The surface this binder covers is mostly helical, with a strip of leucines and valines, a nearby tryptophan, and a charged loop along one edge. It belongs to an atypical PilZ domain-containing cyclic di-GMP receptor from Xanthomonadaceae.

Target sequence: MNADNARALVFGDTLACEETRPATFVPGALDANALRVACLRSDALLRAIAVVEDSRNEDGEERSTQELAMQRVEAKLDLLTALVATLVNSQEPHDPPQPIRWSALGVCLAVDTATASTATPGTVGMFRVQPCDWLPEALQLPATVLASVADGDGHHLWLRFQSLPPTLSAALERHLFRVHRRAIAESRRPR

The starting design is a 64-residue minibinder with three helices: SPRLSRRQRRLWRRVQRRIASGDDSGENVERIIEDLVSVTMDALADGNREATLRFAREVFKALQ

Structure prediction before any mutation:
């Protein structure tokens, strides 16, 4: 498959974002249970990021009493406890930052020559990406290589996400919408 | 000292005012906890580990 066909499959009518993130592609088929666990963890991570980022955008003014449900506060507290524990205990190495262009359907990932040589079209594996700077955790998204293209900017892999549960796909789309909104806001910032 | 955003400083001052009011009603306590969680999450999203841990400690104090 060439790059133009791969672009149409992953970006067609779907919102796409460009950013530089710690990211890589890890070739290798996983059994069904490992795929399920990876998708559940990625869904949970995206939901946690959404809660934190949405909390930043809330007005600090007092809300009505009916909006102060103790259950919501307790859920946010449990999440905060888990996130703080992650911050205190995280010592994992990061993947090198790579330029990516991604949507809810797939990604174009810059890679080195070694990765390009093992990630031929049709290869299955995992797209691994740290989706925000403040959380040292990575998404694990099942993917298949559509194309491997060498050009003047180096090697690029075109990956299609495979069999994402609908909730994970929706969470990813919402995350990318927030990335998009921030990029637009940043481009319009006065100097 | 921690580098706090304007929103973080506003939330923190609101927490301090609610504590100083002496109002120990359940509604006031819930608003204190909510503002503490919000300021902690805002500091977390800023990557400000020192402020995050400081505010997280205040959350746990308020729960005792």
């Amino acid at each position: 498959m060439n790059a133009d066909n791969a672009r149409a499959l992953v970006f067609g009518d779907t919102l796409a974002c460009e950013e530089t993130r710690p990211a890589t592609f890890v070739p290798g088929a996983l059994d069904a249970n490992a795929l399920r666990v990876a998708c559940l963890r990625s869904d949970a991570l995206l939901r946690a990021i959404a809660v934190v980022e949405d909390s930043r955008n809330e007005d600090g003014e007092e809300r009505s009493t009916q909006e102060l449900a103790m259950q919501r506060v307790e859920a946010k507290l449990d999440l905060l406890t888990a996130l703080v524990a992650t911050l205190v205990n995280s010592q994992e190495p990061h993947d090198p930052p790579q330029p990516i262009r991604w949507s809810a359907l797939g990604v174009c990932l810059a890679v080195d020559t070694a990765t390009a040589s093992t990630a031929t079209p049709g290869t299955v594996g995992m797209f691994r990406v740290q989706p925000c700077d403040w959380l040292p955790e990575a998404l694990q998204l099942p993917a298949t290589v559509l194309a491997s293209v060498a050009d003047g900017d180096g090697h690029h892999l075109w990956l299609r996400f495979q069999s994402l549960p609908p909730t994970l796909s929706a969470a990813l789309e919402r995350h990318l919408f927030r990335v998009h909104r921030r990029a637009i806001a940043e481009s319009r910032r006065p100097r | 000292s921690p580098r706090l955003s304007r929103r973080q400083r506003r939330l923190w001052r609101r927490v301090q005012r609610r504590i100083a009011s002496g109002d120990d009603s359940g509604e006031n306590v819930e608003r204190i906890i909510e503002d503490l969680v919000s300021v902690t999450m805002d500091a977390l999203a800023d990557g400000n580990r020192e402020a995050t841990l400081r505010f997280a400690r205040e959350v746990f104090k308020a729960l005792q």

Each step edits the reference, meaning the best design so far. All structures and binding changes here are computed predictions, not experimental observations.

## Step 1: R7->A

Binder R7, in helix 1, hydrogen-bonds to the backbone of target S55, R56 and E58 and rests against R56. What happens if it shrinks to alanine?

Prediction: The edit is expected to hurt, and the starting design remains the reference. The variant has no reliable placement on the target. A methyl group cannot donate hydrogen bonds, so helix 1 probably loses a tether.

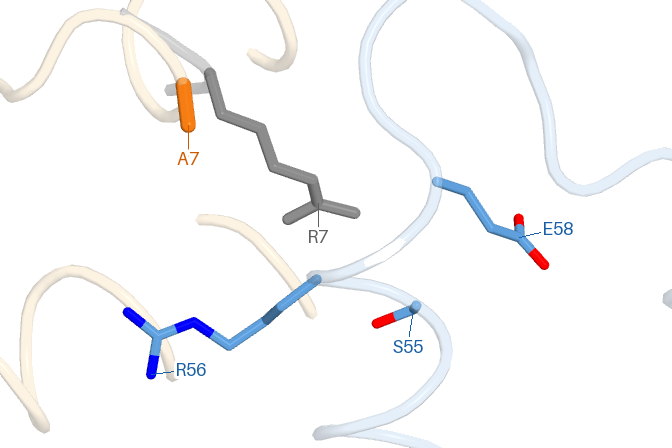
R7->A beside target S55, R56 and E58, with the old side chain gray, the new one orange and target residues blue. The close-ups each come from a single predicted structure, whose polar contacts are dashed; the text goes by what most predictions agree on, which may be fewer bonds.

## Step 2: E27->R

Binder E27, in helix 2, makes no consistent contact with the target. Does reversing its charge matter?

Prediction: Modelled binding is about the same, so the reference stays. R27 also finds no lasting partner. Elsewhere, binder E34 gains contact with target V73, while binder R31 and V37 lose target L68 and L80, respectively. Position 27 seems too peripheral for its charge to count.

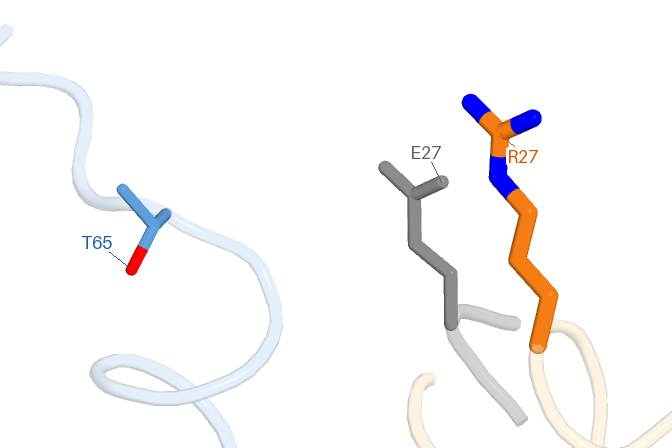
E27->R near target T65.

## Step 3: V37->I and M41->F

In binder helix 2, V37 lies against target K76 and L80, while M41 sits among target V51, V52, K76, L79 and L80. How does this patch take isoleucine and phenylalanine together?

Prediction: The pair is predicted to boost binding, and both edits enter the reference. I37 touches target K76 and L77, and F41 trades target V51 for S55 while keeping its other neighbours. Binder V59 now reaches target L80 and binder R7 forms a salt bridge with target D59, though binder R31 nears the like-charged target R63. The bulkier side chains probably fill the nonpolar patch better, but neither edit can be credited alone.

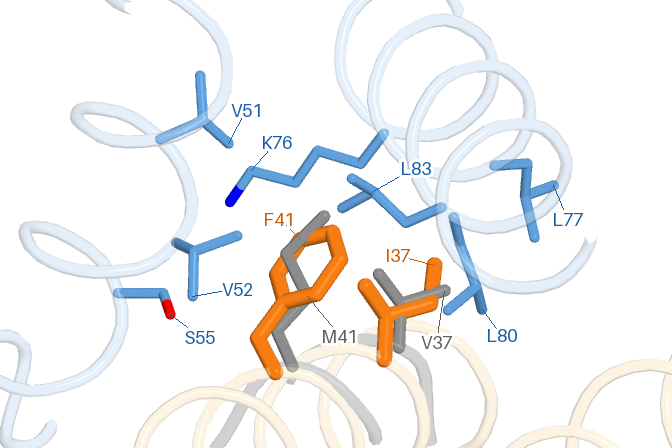
V37->I and M41->F among target V51, V52, S55, K76, L77, L80 and L83.

## Step 4: L53->V

Binder L53, in helix 3, only grazes target V84. What does the shorter valine do here?

Prediction: It is expected to hurt, so leucine stays. V53 has no consistent target contact, but so faint a loss hardly explains the result. Valine suits helices less well than leucine and may also leave a gap within the binder.

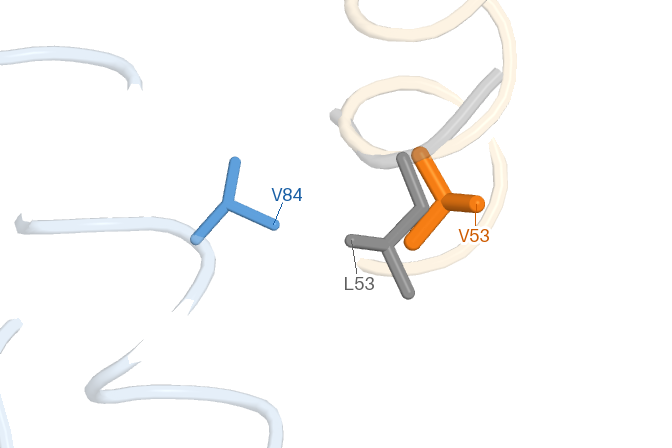
L53->V beside target V84.

## Step 5: D35->I

Binder D35, in helix 2, has no regular partner on the target. What follows when a nonpolar isoleucine takes its place?

Prediction: This is predicted to diminish binding sharply, and the edit is dropped. No dependable bound arrangement emerges, and the contacts do not explain why. The aspartate may support the binder's own fold or its charge balance.

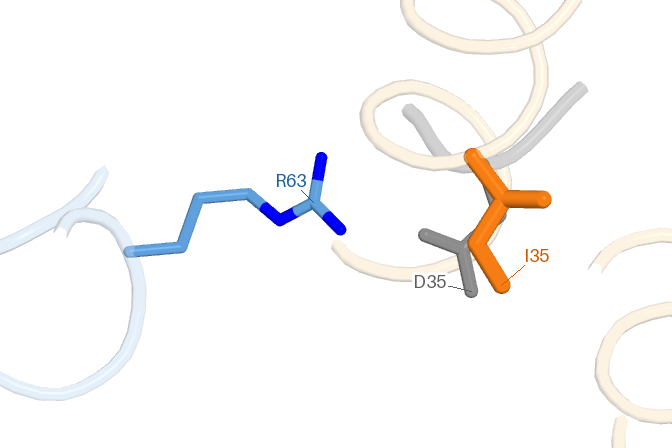
D35->I laid onto the reference pose, near target R63.

## Step 6: S38->E

Binder S38, one turn further along helix 2, also lacks a steady contact. How does a longer, negatively charged glutamate fare?

Prediction: Glutamate is expected to hurt, and serine is kept. Binder E38 lands close to target D59. Repulsion between the carboxylates plausibly outweighs a new contact between binder A45 and target W134.

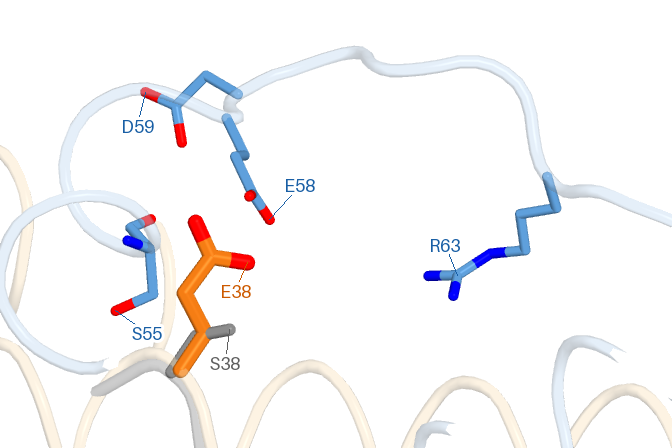
S38->E with target S55, E58, D59 and R63.

## Step 7: V59->E

Binder V59, in helix 3, leans on target L80. What if glutamate goes here instead?

Prediction: The edit is expected to hurt badly, leaving the reference as it is. The variant cannot be placed on the target with confidence. A carboxylate pressed against leucine would give up water without gaining a polar partner, which is the likely cost.

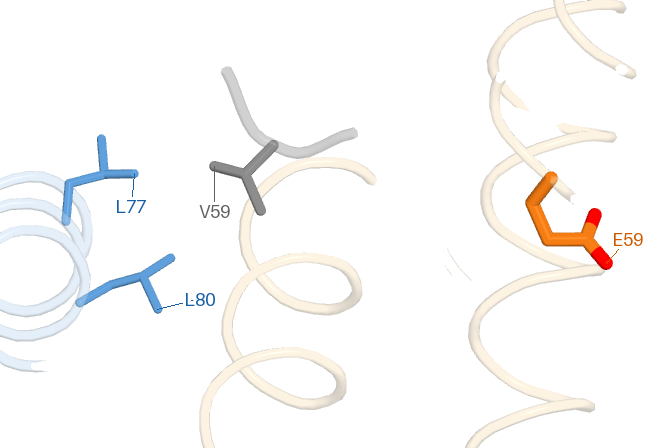
V59->E laid onto the reference pose, beside target L77 and L80.

## Step 8: L44->M

Binder L44, in helix 2, nestles against target L83, L87 and W134. Does methionine, similar in size but unbranched, make a difference?

Prediction: Methionine is expected to help, and it joins the reference. M44 touches the same target residues, so new partners do not account for the gain. Its flexible chain may simply fit more closely between the leucines and the tryptophan ring.

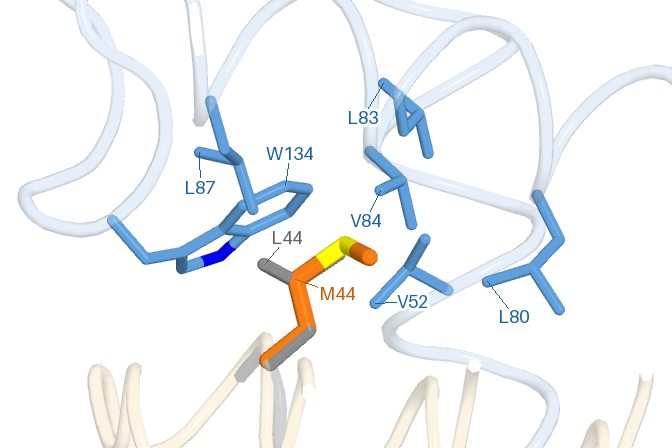
L44->M among target V52, L80, L83, V84, L87 and W134.

## Step 9: R7->M

In the current reference, binder R7 hydrogen-bonds to the backbone of target S55 and R56 and lies along R56. What comes of methionine, which is long but uncharged?

Prediction: The swap is predicted to diminish binding greatly, so arginine remains. The modelled complex is too uncertain to read contacts from. Length alone apparently cannot replace arginine's charged, hydrogen-bonding tip.

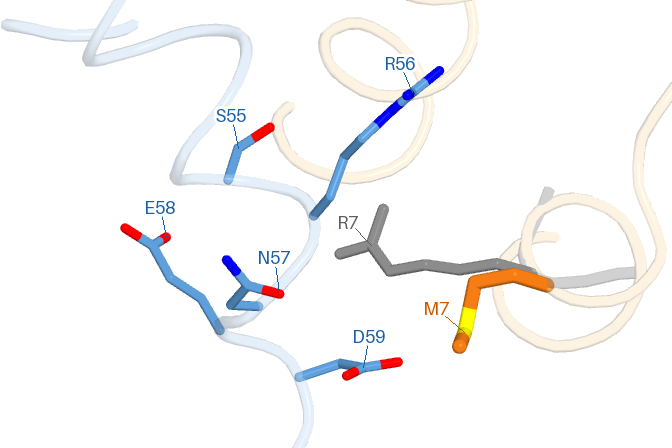
R7->M laid onto the reference pose, beside target S55 through D59.

## Step 10: E34->R

Binder E34, in helix 2, forms a salt bridge with target R63 and touches target V73. What does a charge reversal do here?

Prediction: Binding is expected to be essentially unchanged, and the reference keeps E34. R34 holds neither contact. The salt bridge may be worth little, as is common where water competes for both charges.

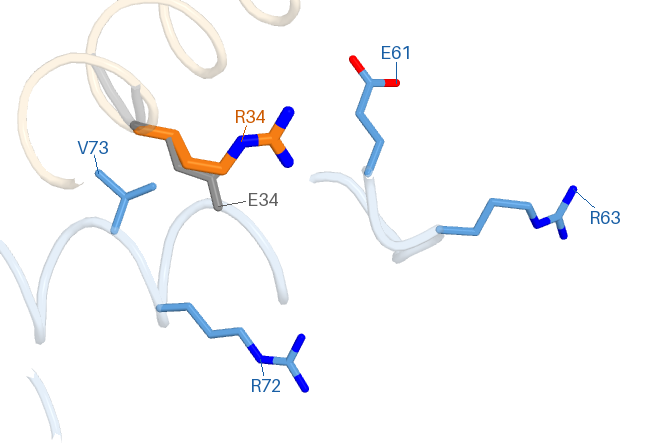
E34->R with target E61, R63, R72 and V73.

## Step 11: R7->E

Binder R7 still meets the backbone of target S55 and R56. How does glutamate behave beside that backbone and the positive R56 side chain?

Prediction: It is predicted to diminish binding and is not carried forward. E7 makes no lasting target contact. This suggests that the site calls for a donor to its backbone carbonyls, a role glutamate cannot fill.

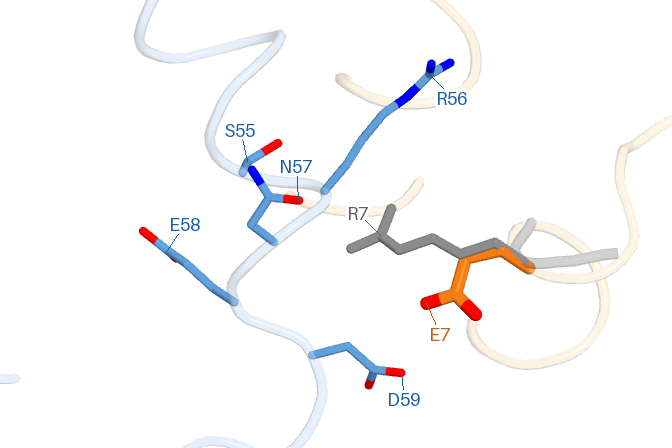
R7->E beside target S55 through D59.

## Step 12: E30->V

Binder E30, in helix 2, rests on target M70. What happens with a small, nonpolar valine?

Prediction: Valine is predicted to boost binding, and this variant becomes the reference. V30 sits against target A69 instead of M70. Both are nonpolar, so this spot probably accepts a compact hydrocarbon more readily than a charge.

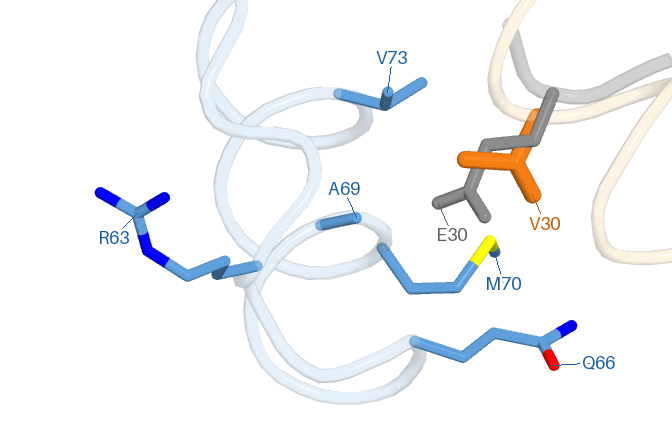
E30->V among target R63, Q66, A69, M70 and V73.

## Step 13: E27->S and A45->F

Toward opposite ends of binder helix 2, E27 just brushes target Q66 and A45 lies against target R56. What results from serine at the first and phenylalanine at the second?

Prediction: Together they are expected to hurt, and neither is kept. S27 still brushes Q66, F45 touches target E53 and R56, and binder V30 loses target A69. The large ring may nudge the helix out of position, though the two edits are not tested separately.

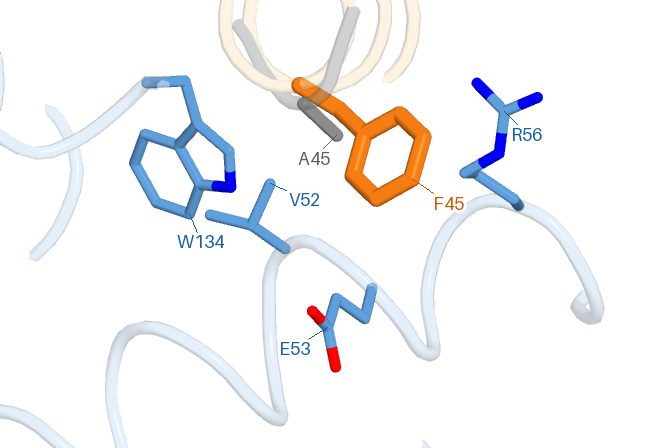
A45->F with target V52, E53, R56 and W134.

## Step 14: F41->L

Binder F41 is surrounded by target V52, S55, K76, L79 and L80. How does leucine, also hydrophobic but smaller, compare?

Prediction: Leucine is expected to hurt severely, so F41 stays. Of those neighbours, L41 retains only V52, although binder I37 picks up target L80. Leucine seems too short to span a pocket that both methionine and phenylalanine reach across.

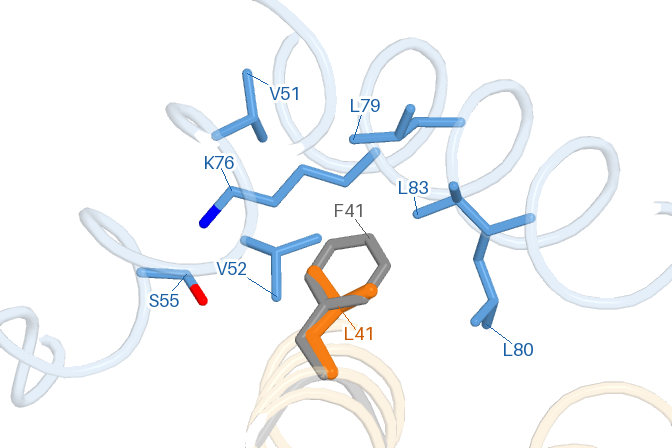
F41->L among target V51, V52, S55, K76, L79, L80 and L83.

## Step 15: R7->W and V30->L

Binder R7 hydrogen-bonds to the backbone of target S55, R56 and E58, and binder V30 touches target A69. What do tryptophan and leucine bring to these sites?

Prediction: The combination is predicted to diminish binding, and the reference stands. W7 lies against target N57 without the backbone bonds, L30 shifts to target M70 and V73, and binder R14 gains a salt bridge with target D59. The lost hydrogen bonds are a likely cause, given the other edits at position 7, but leucine's share is unknown.

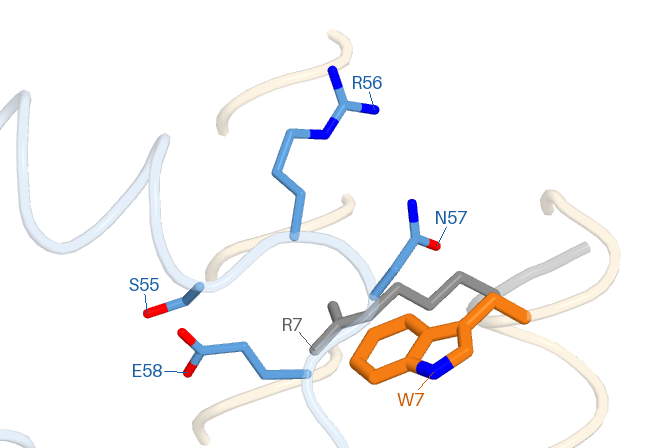
R7->W beside target S55, R56, N57 and E58.

## Step 16: V30->R and F41->R

Binder V30 meets target A69, while binder F41 occupies the pocket between target V52, S55, K76, L79 and L80. What if both become arginine?

Prediction: These edits are expected to hurt greatly and are set aside. No trustworthy bound structure results. R41 would probably bury a positive charge among nonpolar residues and beside target K76, though R30 may contribute too.

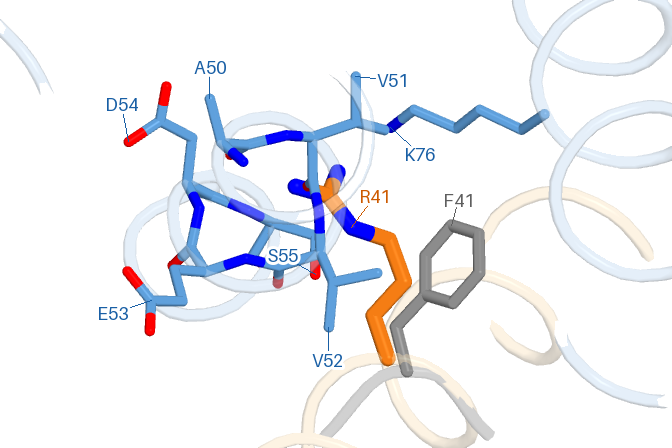
F41->R laid onto the reference pose, with target A50 through S55 and K76.

## What this target wants

The best design carries E30->V, V37->I, M41->F and L44->M. It is predicted to bind far better than the start, and its interface is modelled with confidence.

Final sequence: SPRLSRRQRRLWRRVQRRIASGDDSGENVVRIIEDLISVTFDAMADGNREATLRFAREVFKALQ

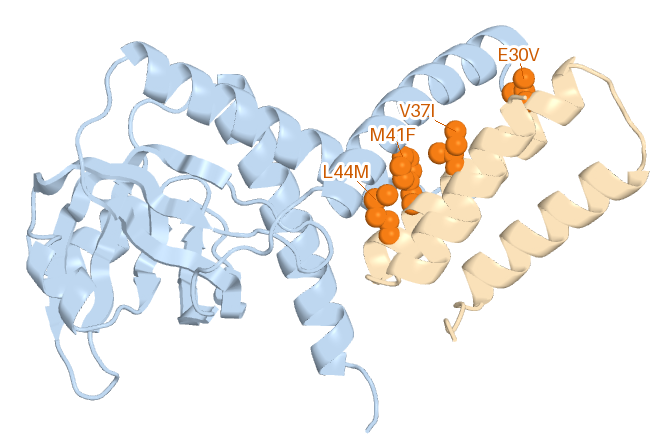
The final complex, with the target pale blue, the binder pale orange and the side chains that differ from the start as orange spheres.

The predictions favor a nonpolar face on binder helix 2. At its centre is a large side chain at position 41, with phenylalanine reaching from target V52 to L79 and L80, accompanied by isoleucine at 37. A flexible methionine at 44 suits target L83, L87 and W134, and a compact valine at 30 suits target A69. In binder helix 3, the predictions favor keeping L53 and a nonpolar residue at 59, against target L80.

At the polar edge, they favor arginine at binder position 7, donating hydrogen bonds to the target backbone. Binder D42 and D46 pair with target R56, although no step tests them, and charge reversal at binder 27 or 34 makes little predicted difference.

The predictions argue against replacing binder R7 or D35 with a nonpolar residue, shortening F41, putting charges into the nonpolar patch, or placing an acid at 38 near target D59. Bulk at binder position 45 is also suspect, though that evidence comes only from a paired edit.